Editing a minibinder against a folate pathway enzyme

The target is 2-amino-4-hydroxy-6-hydroxymethyldihydropteridine pyrophosphokinase, a folate biosynthesis enzyme, here from a Planctomycetota bacterium.

Target sequence: MSERVTAAIAVGSNLGDRERNLKRAQSLLEKTSGVVLLRRSSWHETEPVGGPSDQGPFLNGVFLVETTLAAEALLQELQRIETKLGRERANELHHGPRAMDLDLLWHGTTSSATPDLTLPHHGLEERRFVLAPLAEILPEHLLPGCGRSVRERLEQLEATALS

The site spans strand residues such as T6, L38, R39 and E66, and a run of helix and loop from E136 to E152. The binder is a helical protein of 88 residues.

Starting design: QMSEEKLAKLMYLVLQMAQIHAYSPVGSPEYEEASELQRKAKEFVKTLPPEVQKKAVELYASYPLVRVTPEEAEKFKKELEEFLKKNQ

Predicted complex (target, then binder):
């Protein structure tokens, strides 16, 4: 009997109809065998950090799922969703880039530090665009690195940005 | 004194409060109650030696968040309330 665990997935889109992209990603994730959507955040608009200066703002969110998939298998499914939505957008726009990103933030208690899979995700405790939507759904959850709650870490990052 | 077994039980119960967040509307009485219990547990842990505080975070991170029934969630809430009352 496969163990069921909770996993958190960050999602973002800054190309095309961003909300449609995010809703389509949600729909594909809900249809993935071995995955049950428990909760999702609302969509949060954020400015891009790093990368090409001509990028538009992101819509970001977090999905909280229950899964029987191993971390590697879940990551493969997320990558398939990214490719599918990117290919569909490319067909609409004649070879465009990927329309969205899906990042696995954690998977049960799985710890991994390989180039292909880093868990917990290296950006989990450092990125406002991850922590803000996560704080909406799990404000008091303790982060494994710093030991602060999601809410406290977000406040800490916001305080540092204003100083 | 706080044994590792007792600390592990505390942190397991604190993690189970996240179940209530996963299934309750933001701002509901159940949601706010779970948040308050997690805050009280964190304040209690802050009274412990620094090495024990580090262990508490490790123990918390060692448990997966797993869906439970509403009856199980209420049981864990009561156990955490009782634990915190006994260890003020």

All structures and effects on binding here are computed, not measured. Every edit is made to the binder, and each variant is compared with the reference, the best design so far.

Problem: If the V57→H variant were built, would it be expected to beat the reference?

Solution: Probably not; it should fall far short. V57, in helix 3, rests against the target's G147. With histidine, the binder has no reliable placement. A larger, polar ring may fit poorly so near the target's backbone.

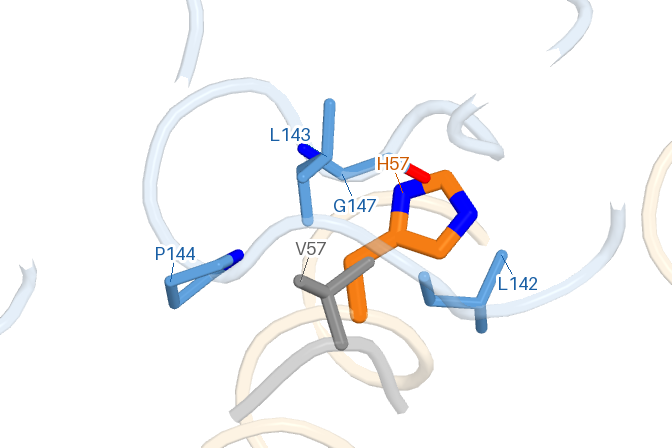
V57→H near the target's L142, L143, P144 and G147, with the old side chain gray, the new one orange and target residues blue. Throughout, dashed lines are the polar contacts of just the one model drawn; the text counts only contacts that most of the models share.

Problem: Does Q38→E make the binder less effective in the prediction?

Solution: Yes, far less. Q38, in helix 2, lies against the target's E140. Glutamate leaves the docking uncertain, plausibly because it brings two negative charges together.

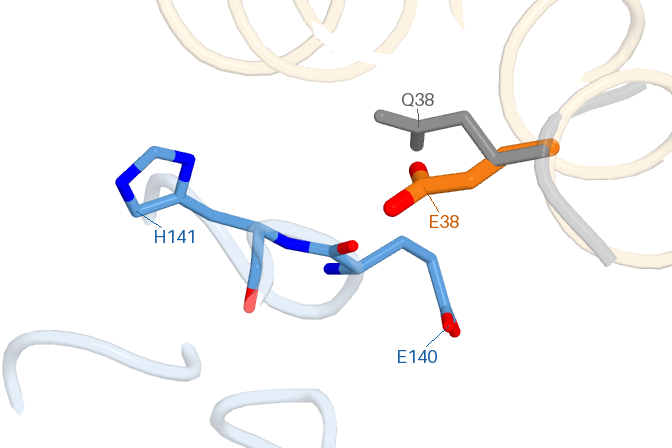
Q38→E, overlaid on the reference pose, with the target's E140 and H141.

Problem: Should Q38→M count as a predicted gain in binding?

Solution: No, it loses binding, though less severely than glutamate. Methionine is uncharged, yet the binder again lacks a convincing position. Repulsion cannot be the whole story, and glutamine's polar amide may itself matter beside the target's E140.

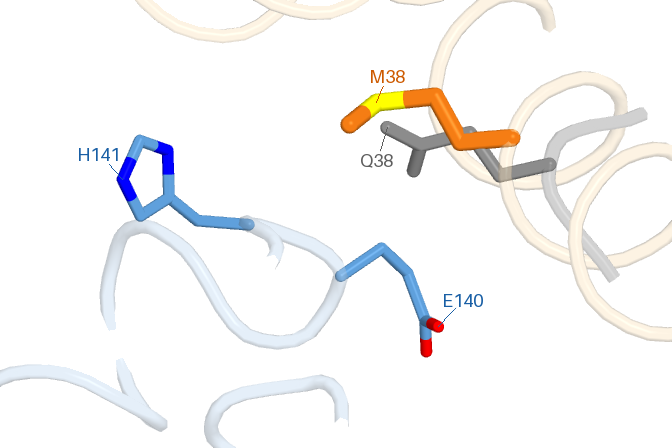
Q38→M beside the target's E140 and H141.

Problem: Is Y60→W predicted to improve on the reference?

Solution: No, it is a big step backward. Y60, in helix 3, sits against the target's H141 and L142, hydrogen bonding to H141 and to the L142 backbone. With tryptophan, no dependable complex emerges. The bulkier ring has no hydroxyl and probably cannot reproduce that fit.

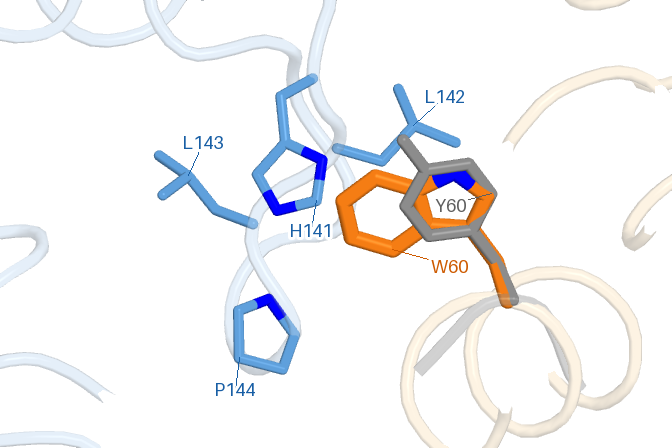
Y60→W, overlaid on the reference pose, with the target's H141, L142, L143 and P144.

Problem: Is modelled binding gained or reduced with V26→I?

Solution: Gained. V26, in the loop after helix 1, only grazes the target's R39 and E136. Isoleucine settles against E136, its extra carbon apparently closing a small gap. This variant becomes the reference.

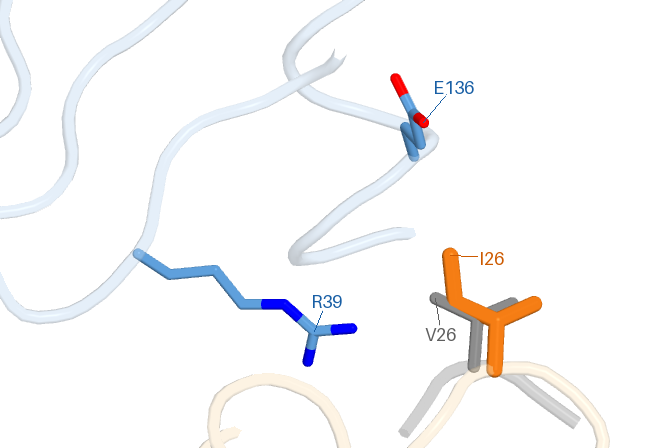
V26→I beside the target's R39 and E136.

Problem: Would Q38→K be expected to help or hurt the interaction?

Solution: Hurt, badly. Lysine could in principle pair with the target's E140, which glutamine lies against, but the model cannot place this variant with confidence. Opposite charge alone seems insufficient here.

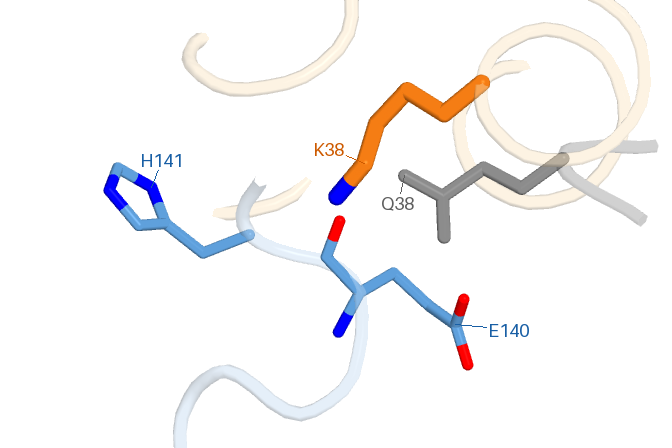
Q38→K beside the target's E140 and H141.

Problem: Would a Y31→W variant be predicted to outdo the reference?

Solution: Most likely, yes. In the reference, Y31 of helix 2 only brushes the target's E136 and P139. Tryptophan rests on P139, and proline often pairs well with a broad aromatic face, which may explain the gain. The reference now carries V26→I/Y31→W.

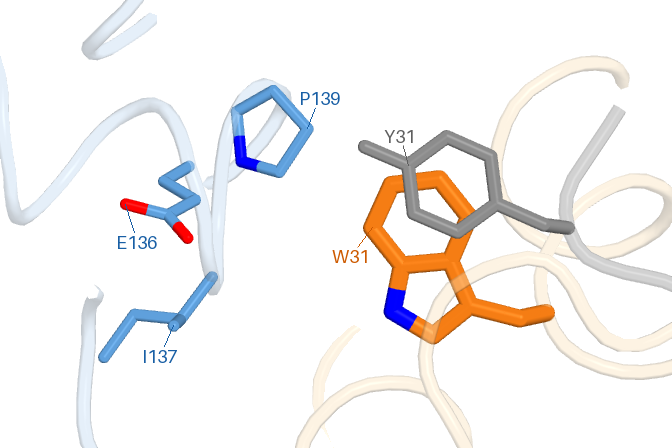
Y31→W beside the target's E136, I137 and P139.

Problem: On this updated reference, does Q38→K weaken predicted binding?

Solution: Yes, greatly. Here Q38 both touches the target's E140 and hydrogen bonds to its backbone, and lysine again leaves the pose unresolved. A neutral amide of just this reach would account for glutamine outperforming glutamate, methionine and lysine alike.

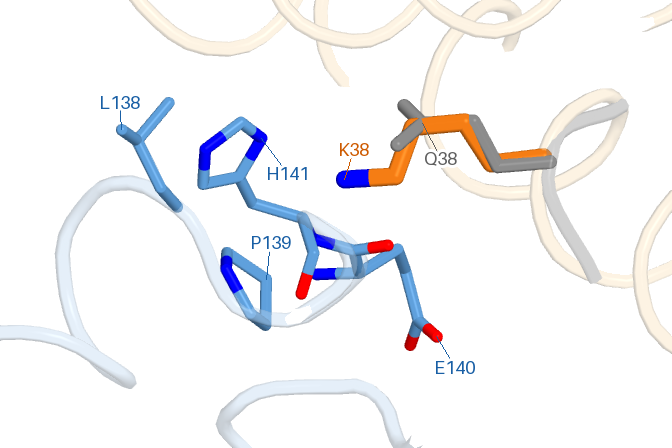
Q38→K, overlaid on the reference pose, with the target's L138, P139, E140 and H141.

Problem: Is A18→P a gain-of-binding variant in the model?

Solution: No, it loses a great deal. A18 has only slight contact with the target's L138 and H141, but it sits in helix 1. Proline cannot donate a backbone hydrogen bond and may distort that helix, which would explain why no clear binding mode remains.

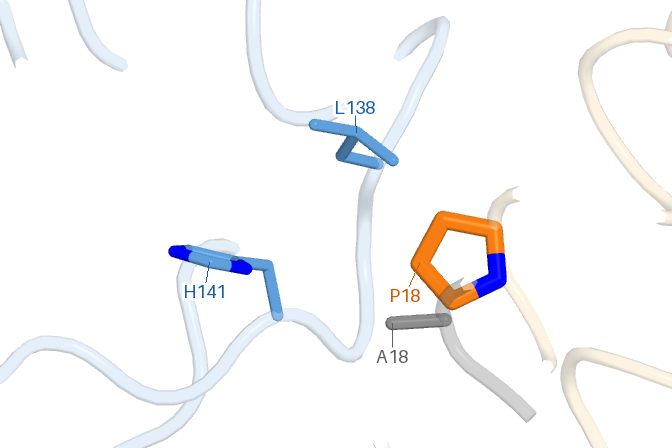
A18→P near the target's L138 and H141.

Problem: Does the prediction rate R67→Y as an improvement?

Solution: No, a step backward. R67, in a binder loop, forms a salt bridge with the target's E66. Tyrosine only skims the target's R4 and E66, so it appears to give up a charge pair for little in return.

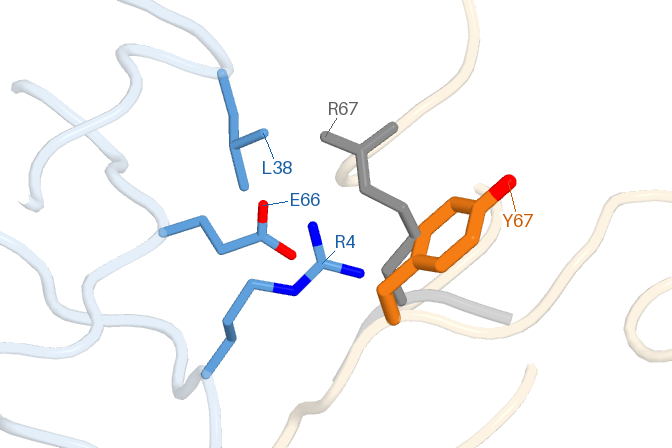
R67→Y near the target's R4, L38 and E66.

Problem: With K42→Y, is computed binding gained or reduced?

Solution: Gained. K42, in helix 2, makes salt bridges with the target's E140 and E152 and a hydrogen bond with S149, but also lies near the positive R151. Tyrosine instead nestles against E140 and L142 and hydrogen bonds to the E140 backbone. That fit seems to outweigh the lost salt bridges, even though the binder's R39 now sits near the target's R151. The reference becomes V26→I/Y31→W/K42→Y.

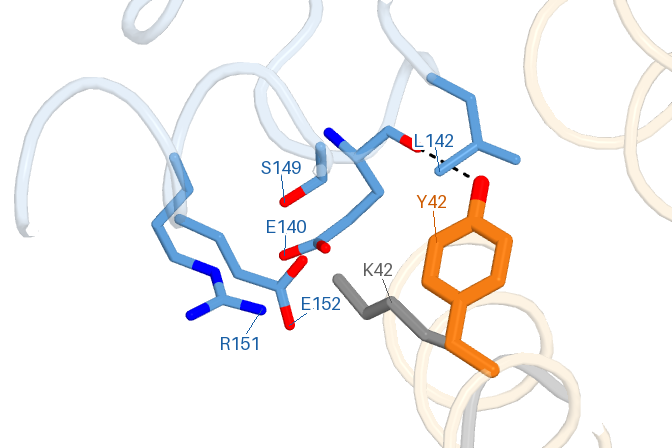
K42→Y among the target's E140, L142, S149, R151 and E152.

Problem: Would S24→Y help or hurt the modelled interaction?

Solution: Hurt. Serine and tyrosine make the same backbone hydrogen bond from this loop position to the target's R39, but other contacts shift. The binder's Y23 loses the target's L38 and E66, and its I26 loses I137. The binder's R39 and R67 gain packing on the target's R151 and E66 respectively, evidently too little to compensate. The large ring may be displacing its neighbors.

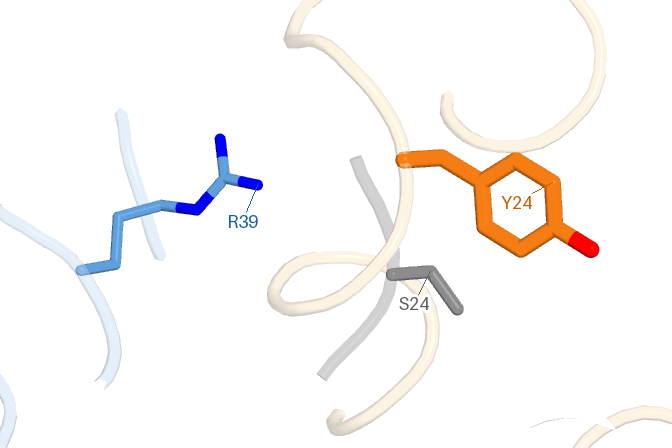
S24→Y beside the target's R39.

Problem: If built, would the K46→G variant be expected to beat the reference?

Solution: Probably not; they would be about even. K46, in helix 2, forms a salt bridge with the target's E152, while glycine makes no lasting contact. That pair seems to contribute little. The reference keeps K46.

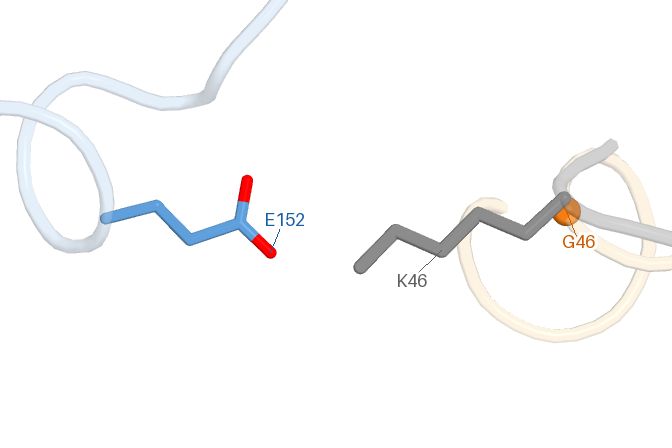
K46→G near the target's E152.

Problem: Does Y42→P leave the binder less effective, as modelled?

Solution: Yes, much less. Tyrosine's hydrogen bond to the target's E140 backbone and its packing on E140 and L142 give way to a faint touch on L142. Proline may also disrupt helix 2.

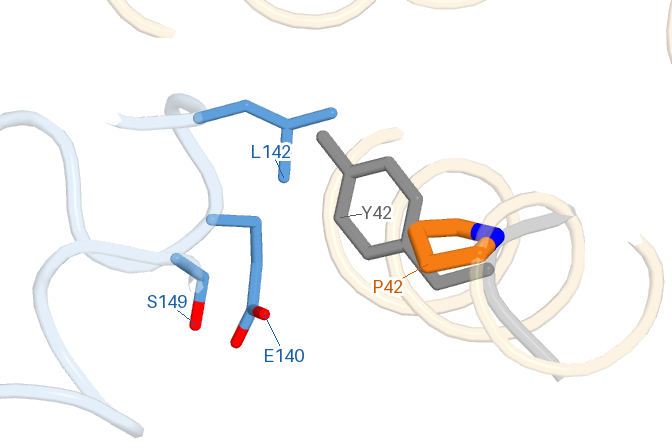
Y42→P near the target's E140, L142 and S149.

Problem: Should Y60→K be classed as gaining predicted binding?

Solution: No, it loses heavily. Y60 lies against the target's H141 and L142 and hydrogen bonds to H141, whereas the lysine variant finds no trustworthy pose. Together with the tryptophan result, this suggests the spot suits tyrosine's particular pairing of ring and hydroxyl.

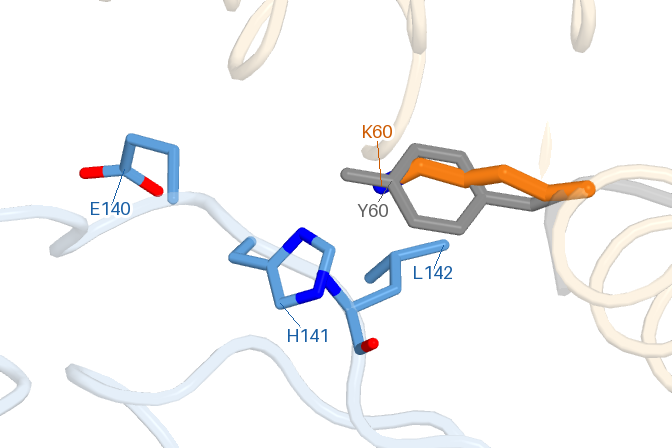
Y60→K, overlaid on the reference pose, with the target's E140, H141 and L142.

Problem: Is V57→W expected to be an improvement on the reference?

Solution: No, a large step backward. Valine sits against the target's P144 and G147. With tryptophan the binder docks differently, and residue 57 meets the target's P139 and E140 instead. As with histidine, the original spot probably lacks room for a ring.

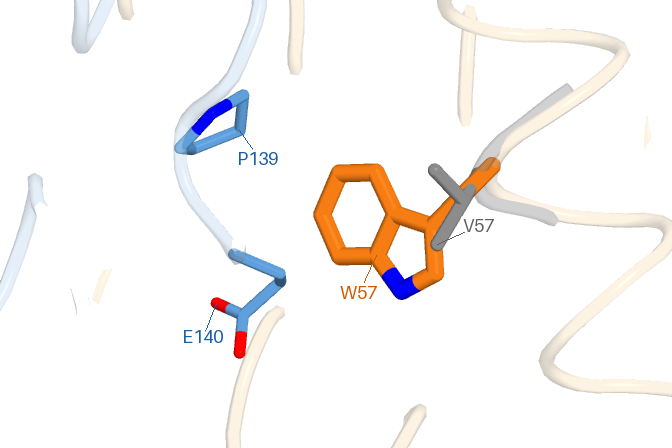
V57→W with the target's P139 and E140, the reference binder overlaid on the variant's pose.

The best design overall is V26→I/Y31→W/K42→Y. It is predicted to bind far better than the starting design, with a confidently modelled interface.

Final design: QMSEEKLAKLMYLVLQMAQIHAYSPIGSPEWEEASELQRKAYEFVKTLPPEVQKKAVELYASYPLVRVTPEEAEKFKKELEEFLKKNQ

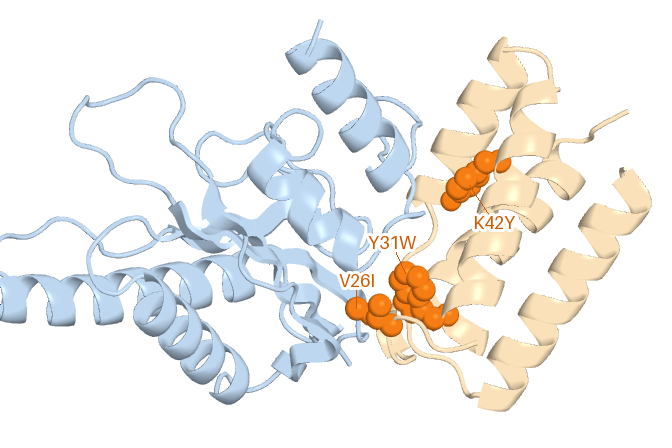
The final complex, with the target pale blue, the binder pale orange and the side chains that differ from the start as orange spheres.

The predictions favor a binder that fits closely around the target's loop from P139 to G147. That means tryptophan at binder position 31 on P139, glutamine at 38 against E140, tyrosines at 42 and 60 along E140 to L142, and a compact valine at 57 by P144 and G147. Beside that loop, they prefer isoleucine at 26, which finishes against the target's R39 and I137, and serine over a bulky ring at 24. The binder's H21, R39 and L65 also make contacts, but were never varied.

Charge pairs appear uneven in value. Arginine at binder position 67 is preferred to tyrosine near the target's E66, although their salt bridge is not evident in the final model, while the bridge from the binder's K46 looks dispensable. The predictions argue against proline at helical positions 18 and 42, rings at 57, tryptophan or lysine at 60, and glutamate, methionine or lysine at 38.